# Shaping a nanobody against shikimate kinase

The starting design was a nanobody of 123 residues, set against shikimate kinase with all three of its CDR loops and part of its framework in contact.

Target sequence: MKLVIIFGPQASGKMTIGHALEKSTELKLFHNHMTIELLAPYFGFSSEMWRLATKFRQEIFEAAADSGLYGMIFTYVWAFDLQNDWDYIDSVCTIIEERGGEVYFVELETALEERLERNKTPHRLQHKPSKRDTARSEQNLLTTMEQHRLNSHEGEITRERYIRIDNTHLSADEAAQRIKEEFQL

Starting nanobody: QVQLQESGGGLVQAGGSLRLTCALSERAVFLYNVGWFRQPPGKEREFVASLDGDDDSTHYTDSVKGRFTISRDNAENTLYLQMNSLKTEDTAVYYCAAARGDGLDPDSPEVYWGQGTQVTVSS

In silico complex, binder last:
């Protein structure tokens, strides 16, 4: 089973590239909110819903790694200054690799100006934006990047199956094609 | 150690509005999932709203959808709950919550909690 982890800052295009890669390969996009969306209609946001969402996410990774599934795409905002984020990624890699799977790392770099523009989309704001809503969302994005390192330093990720893509001027389809060709997916 | 402190509760007439504020003790929680829970009189704590730290997506329990809005201001290190069109059923102690990773499971030791603020809606 192949796991492709697409990571990068907020508004770097992880989800749109993930959808494009899913469309052009046999990989299936898996977002952690999918388990919440599955369970909430039945359990609301009860303790049982949260417990099952966490359990299902882990068991889906385990079952997929033991199955004939071609692979999955997972997106993540990796703060390289937070040890917990390193530990989480290591735990996911262990689940997959102990079961004979392969993990592929895709780091997105996106120029700040392009990220600010992408951050203005209705999907990002989840409501009809006002001037104040847009300014607050932009300030939140700037503050987060000031407080966290959201891209790795050169050489910091030592895995062989790793690509860094500057997608500032790439469409989601172009970025997905580059990922597909790099890893022969 | 993350500490959370709610404020802005009080007594309000049905149909009125309140804005709850949660002050967060550390800026390192900017990527944390954050949310609001409430405990009505004589009932268990229940989910109200959440905001995902990675992609800003929001979720609301059905009874508050369209009336309540969760937001955060990272520059002020603050989480908000705007509560409009309040009903007597909204009377509860309101808690803010924060966690990195696996969502906001109220039974998880990984979730940080505030002390709570009372909201009372009179008819």
């Amino acid at each position: 089973m192949k796991l492709v982890i697409i990571f990068g800052p907020q508004a770097s295009g992880k989800m749109t590239i993930g959808h494009a890669l899913e469309k052009s390969t046999e990989l299936k996009l898996f977002h952690n909110h999918m388990t919440i969306e599955l369970l909430a209609p039945y359990f609301g946001f009860s303790s049982e819903m949260w417990r099952l969402a966490t359990k299902f996410r882990q068991e889906i990774f385990e079952a997929a790694a033991d199955s004939g599934l071609y692979g999955m795409i997972f997106t993540y905002v990796w703060a390289f200054d937070l040890q917990n984020d390193w530990d989480y990624i290591d735990s996911v890699c262990t689940i997959i690799e102990e079961r004979g799977g392969e993990v592929y790392f895709v780091e997105l770099e996106t120029a700040l100006e392009e990220r600010l523009e992408r951050n203005k989309t209705p999907h990002r704001l989840q409501h009809k934006p006002s001037k104040r809503d847009t300014a607050r969302s932009e300030q939140n994005l700037l503050t987060t990047m000031e407080q966290h390192r959201l891209n790795s330093h050169e050489g910091e990720i030592t895995r062989e199956r790793y690509i860094r893509i500057d997608n500032t001027h790439l469409s989601a389809d172009e970025a997905a094609q580059r990922i597909k060709e790099e890893f022969q997916l | 150690q993350v500490q959370l402190q709610e404020s802005g509760g009080g007594l309000v007439q049905a149909g009125g509005s309140l804005r709850l504020t949660c002050a967060l003790s550390e800026r390192a929680v900017f990527l944390y999932n954050v949310g609001w829970f409430r405990q009505p009189p004589g009932k268990e704590r229940e989910f109200v709203a959440s905001l995902d730290g990675d992609d800003d997506s929001t979720h609301y329990t059905d009874s508050v959808k369209g009336r309540f809005t969760i937001s955060r201001d990272n520059a002020e290190n603050t989480l908000y709950l705007q509560m409009n069109s309040l009903k007597t059923e909204d009377t509860a102690v309101y808690y803010c919550a924060a966690a990195r990773g696996d969502g906001l499971d109220p039974d998880s030791p990984e979730v940080y909690w505030g002390q709570g603020t009372q909201v009372t809606v009179s008819s």

Numbering runs sequentially along each chain rather than by an antibody scheme. All structures and outcomes here came from computation, and none was measured in a laboratory.

CDR1 lay against target T144, Q147 and H148, while CDR2 met target H33 and V77. In CDR3, R100 formed a salt bridge with target D85, and D102 another with target R57. From the framework, F47 rested on target F45 and W50, and N74 hydrogen-bonded to target N140 and T144.

## S57F and D107N

With S57F in CDR2 and D107N in CDR3, the modelled interface improved. The serine had hydrogen-bonded to target H33; the phenylalanine lay against H33 and target R124, both plausible partners for an aromatic ring. Position 107 went from grazing target S47 to hydrogen-bonding with it. Either replacement could have been responsible, and both were carried forward.

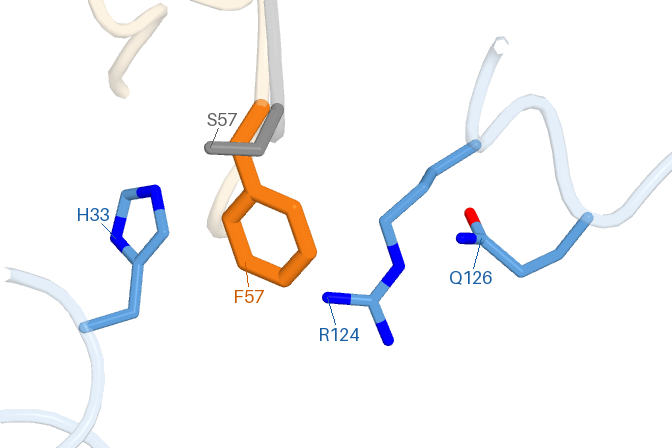
S57F near target H33, R124 and Q126, with the old side chain gray, the new one orange and target residues blue. Each close-up shows one of several predicted models, with close polar atoms joined by dashes; the text follows the consensus of the predictions, so the two can differ.

## L104K

The CDR3 replacement L104K was predicted to destabilize the complex severely. The leucine had only brushed target W50, yet with lysine no reliable pose emerged. That light contact does not explain so large an effect, and the leucine stayed.

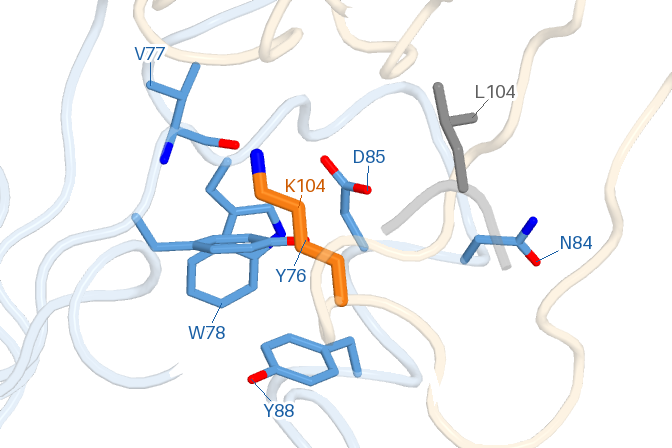
L104K laid onto the earlier design's pose, near target Y76, W78 and D85.

## D102P

D102P, also in CDR3, left the modelled interface about as good as before. The salt bridge to target R57 gave way to proline contacts with target T54 and R57, so the charge appeared dispensable. With no clear gain, the candidate was set aside.

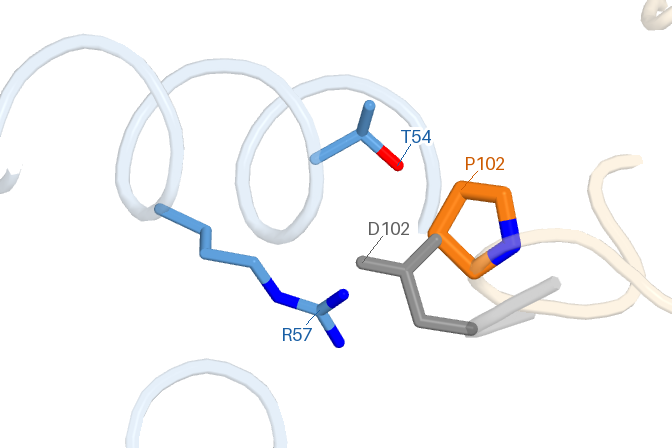
D102P beside target T54 and R57.

## R100N and G103D

When R100N and G103D were combined in CDR3, the modelled interface deteriorated sharply. R100 had bonded to target D85 and the backbone of target V77, while G103 had skimmed target W50. The candidate had no dependable pose and was dropped. Asparagine cannot make a salt bridge, and aspartate brought in a new charge, but their effects could not be separated.

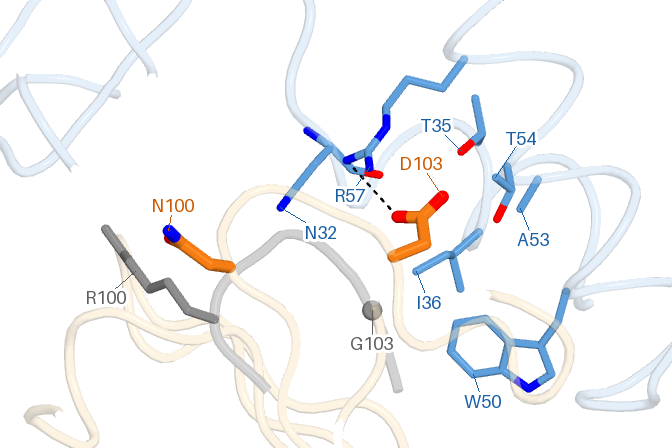
G103D and R100N, with target I36, W50, A53, T54 and R57.

## D54H

The CDR2 replacement D54H made little predicted difference. Histidine kept the aspartate's contact with target V77 and added target Y76, but binder L31 and R100 both lost their hold on V77. Gains and losses may have cancelled, and the aspartate remained.

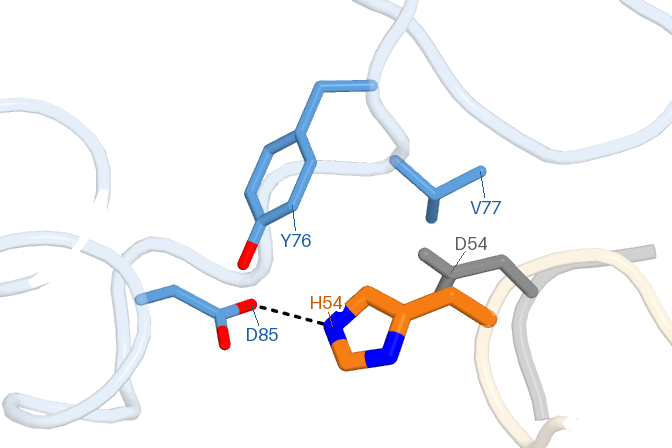
D54H near target Y76, V77 and D85.

## D102P and G103L

Pairing D102P with G103L was predicted to stabilize the complex. Where glycine had hardly reached target W50, leucine nestled against target I36, A53, T54 and R57. The proline traded the salt bridge for contact with target R57 and Y88, and binder D105 gained a hydrogen bond to target T54.

Since D102P alone had been neutral, the leucine probably drove the gain by covering nonpolar helix surface, perhaps with help from the proline. This candidate became the best design so far.

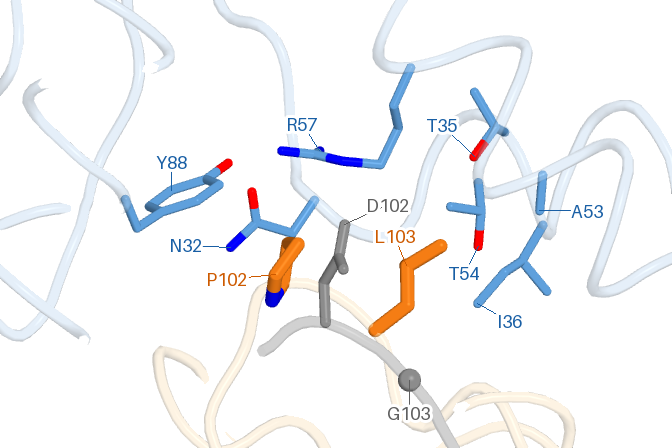
G103L and D102P among target I36, A53, T54, R57 and Y88.

## D55I

With D55I in CDR2, the modelled interface held level. The aspartate's hydrogen bond to target H33 vanished, and isoleucine found no lasting partner. Binder D52 met H33 and binder D54 paired with target K14, which may have compensated. The replacement was not kept.

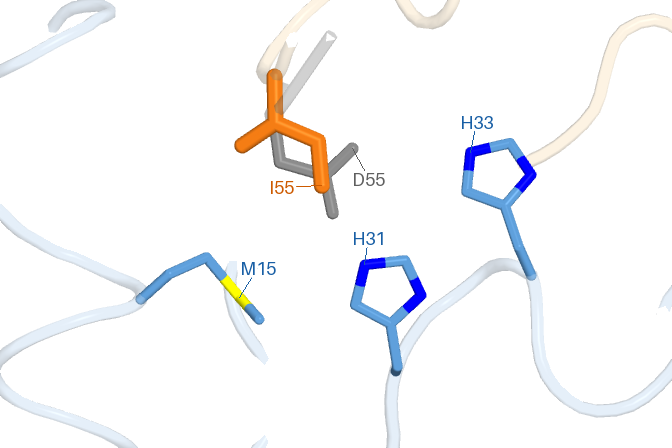
D55I near target M15, H31 and H33.

## D54L and P102Y

D54L together with P102Y made the modelled interface deteriorate greatly. Leucine touched target Y76 and V77 but lacked the aspartate's hydrogen bond to the V77 backbone. Tyrosine merely grazed target R57, where proline had sat against both R57 and Y88. Either loss could have mattered, and both replacements were discarded.

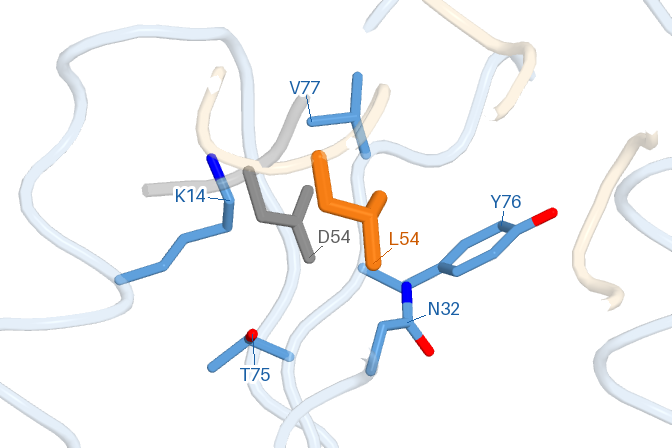
D54L near target K14, N32, Y76 and V77.

## D54Y and P106V

A large destabilization was predicted for D54Y with P106V. D54 had engaged target V77, and P106 in CDR3 had rested on target W50; now no convincing pose was found. Tyrosine may have been too bulky, or valine may have loosened a loop that proline had stiffened. Neither was retained.

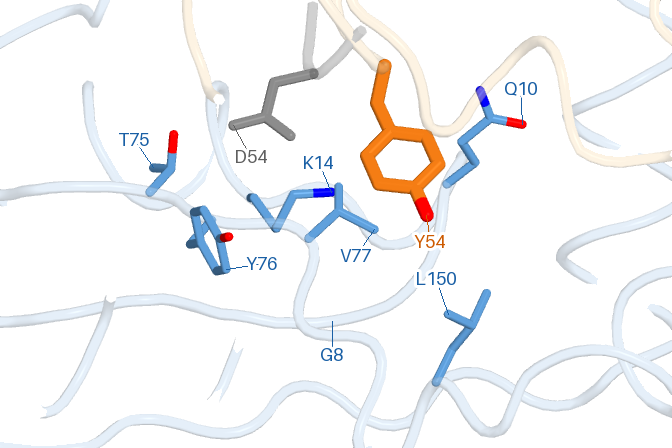
D54Y laid onto the earlier design's pose, near target Q10, K14, Y76 and V77.

## L31W and D105Y

The modelled interface also deteriorated drastically with L31W in CDR1 and D105Y in CDR3. L31 had fitted against target V77 and H148, while D105 had touched target W50 and hydrogen-bonded to target T54. The candidate could not be placed with confidence and was abandoned. Crowding by either large ring was one possible cause.

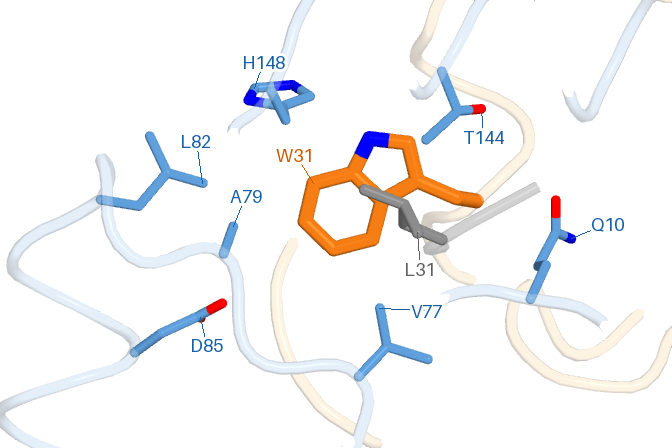
L31W near target V77, L82, T144 and H148.

## A28W and D55Q

A28W in CDR1, combined with D55Q, was predicted to destabilize the complex. Tryptophan turned a glancing contact with target H148 into close packing and a backbone hydrogen bond. Glutamine gave up the bond to target H33 and only skirted target K14 and M15. Losing that bond had cost little with D55I, so the contacts offered no clear explanation. The pair was passed over.

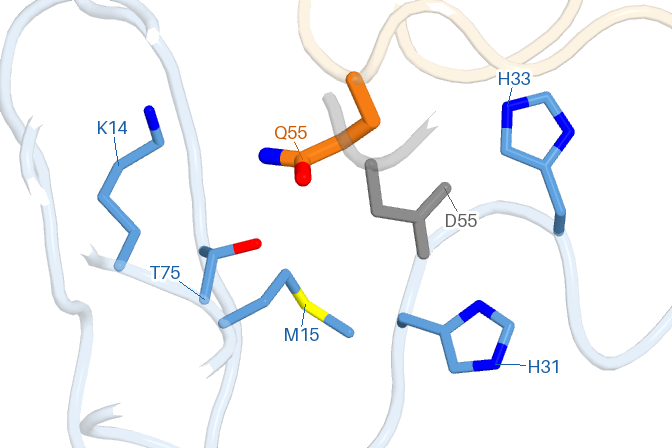
D55Q near target K14, M15 and H33.

## P102Y

On its own, P102Y caused the modelled interface to deteriorate. Tyrosine kept the proline's contact with target Y88 but not with target R57, and binder N107 lost its bond to the backbone of target S47. Aspartate and proline had both engaged R57, which suggests that this contact mattered, and the proline stayed. The decline was smaller than with D54L included, implying that the leucine had carried its own cost.

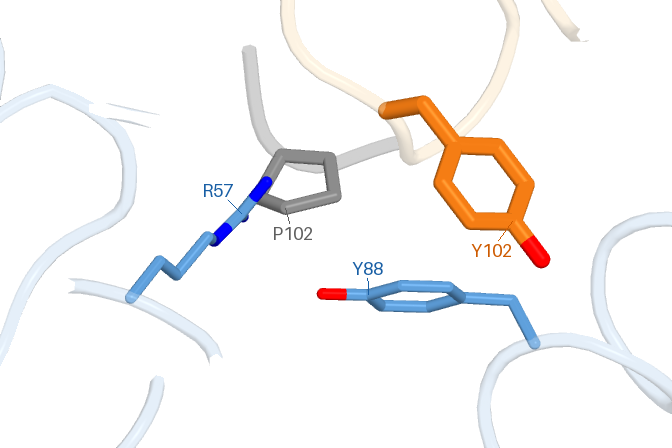
P102Y near target R57 and Y88, with the old binder laid onto the new pose.

## F30S

The modelled interface improved with F30S in CDR1. Phenylalanine had simply leaned on target T144. Serine preserved that contact and hydrogen-bonded to target T144, Q147 and H148. A small hydroxyl group apparently suited this polar patch better than a ring unable to satisfy its donors and acceptors. Although binder H59 lost contacts with target H33 and E37, this became the best design so far.

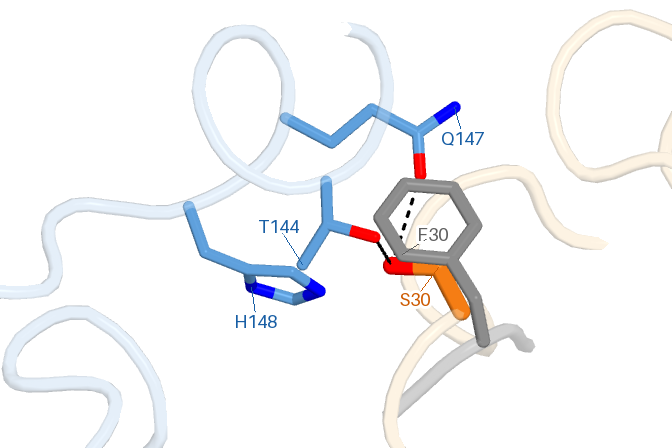
F30S beside target T144, Q147 and H148, with the old binder laid onto the new pose.

## D55F and R100G

Combining D55F with R100G was predicted to destabilize the complex strongly. Phenylalanine exchanged the hydrogen bond to target H33 for contact with target M15, while glycine kept neither of the arginine's links to target V77 and D85. Position 55 had tolerated isoleucine, and the earlier candidate lacking R100 had also fared very poorly. Losing the arginine was therefore the likelier cause, though it was never tested alone. Both original residues were retained.

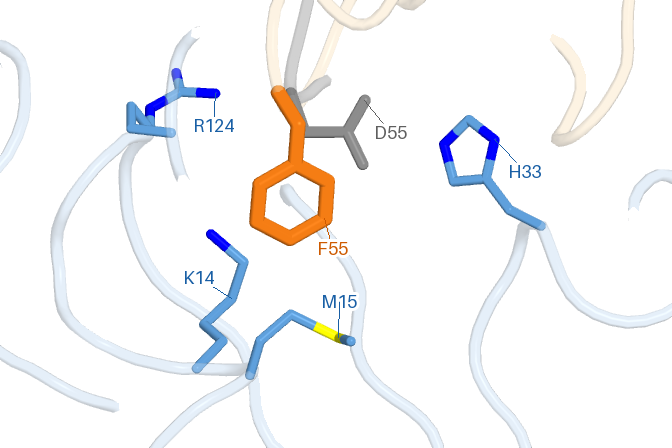
D55F near target K14, M15, H33 and R124.

## R27S

After R27S in CDR1, the modelled interface deteriorated. The arginine's backbone had hydrogen-bonded to target Q147; serine instead touched and bonded to target H148. The side chain may have helped position the loop, although the contacts alone did not settle this. The arginine stayed.

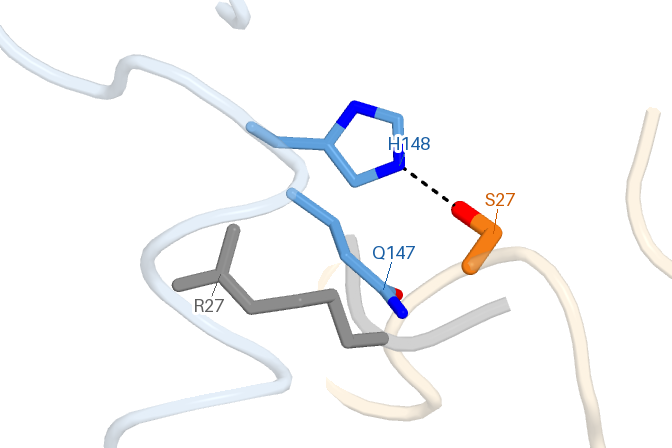
R27S near target Q147 and H148, with the old binder laid onto the new pose.

## A28E and L31N

The CDR1 pair A28E and L31N was predicted to destabilize the complex. Glutamate, like alanine, made only glancing contact around target H148. Leucine had been seated against target V77, T144 and H148, whereas asparagine just brushed target Q10, V77 and L150, and the pose shifted. Losing that hydrophobic seat was a plausible cause, but the glutamate could have contributed. Neither was adopted.

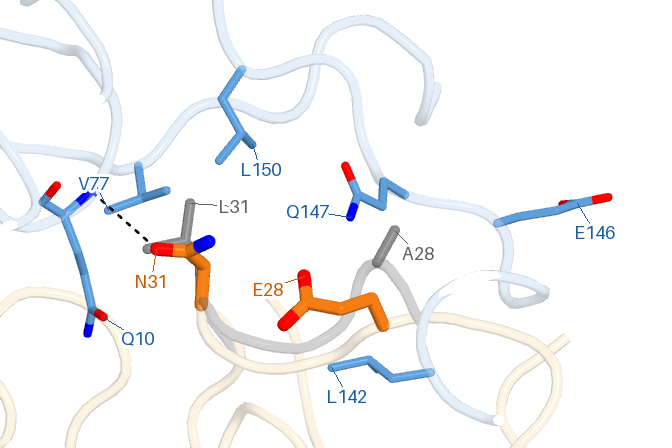
L31N and A28E near target Q10, V77, Q147 and L150, with the old binder laid onto the new pose.

## P106R and N107Y

P106R with N107Y brought a steep deterioration of the modelled interface. Proline had lain on target W50 and asparagine had hydrogen-bonded to target S47, but neither larger successor held a stable contact. Binder P102 and L103 lost contacts too, suggesting that the disturbance spread along CDR3. The candidate went no further.

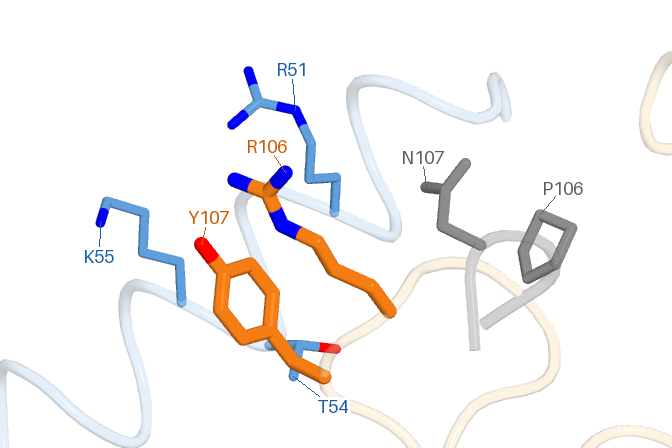
N107Y and P106R near target R51, T54 and K55, with the old binder laid onto the new pose.

## R27D and D105S

For R27D with D105S, the prediction was a less stable complex. Position 27 again swapped target Q147 for H148, while serine at 105 only grazed target W50 and T54, losing the hydrogen bond to T54. The pose shifted, and binder S30 and L31 lost some of their contacts. The resemblance to R27S implicated position 27 without clearing D105S, and neither was kept.

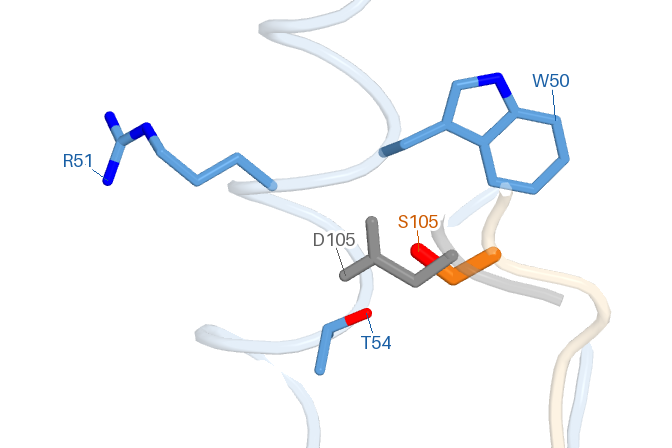
D105S near target W50, R51 and T54.

## The resulting design

The best design overall carried F30S, S57F, D102P, G103L and D107N. Its modelled interface was greatly improved over the start and was predicted with confidence.

Final nanobody: QVQLQESGGGLVQAGGSLRLTCALSERAVSLYNVGWFRQPPGKEREFVASLDGDDDFTHYTDSVKGRFTISRDNAENTLYLQMNSLKTEDTAVYYCAAARGPLLDPNSPEVYWGQGTQVTVSS

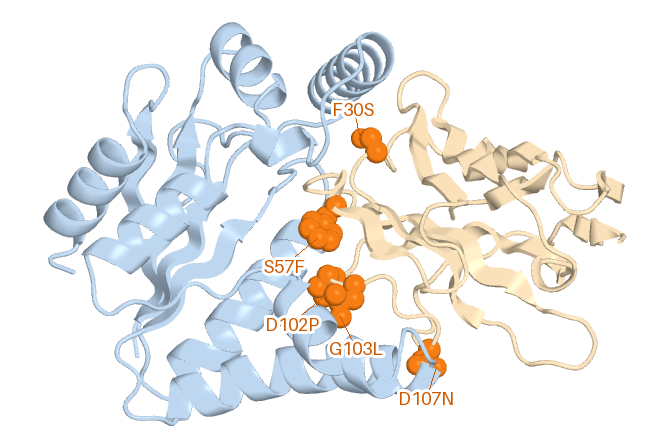
The whole final complex, with the target pale blue, the binder pale orange and side chains that differ from the start as orange spheres.

## What this target wants

The predictions favored a small hydrogen-bonding side chain at binder position 30, facing target T144, Q147 and H148, with leucine beside it at 31 against target V77. In CDR3 they favored leucine at 103 against target I36 and A53, and a residue at 102 that stayed on target R57, with or without a charge.

Less certainly, because these were only changed in pairs, they favored an aromatic ring at 57 against target H33, arginine at 100 for target D85, aspartate at 105 for target T54, proline at 106 on target W50 and asparagine at 107 for target S47. Framework F47 and N74 also carried contacts but were never varied.

The predictions argued against lysine at 104, tyrosine at 102, leucine at 54 and replacing R27, and cast suspicion on bulky side chains at 31 and from 105 to 107. Overall, they favored nonpolar side chains over the target's nonpolar surface and compact polar ones beside its hydrogen-bonding groups.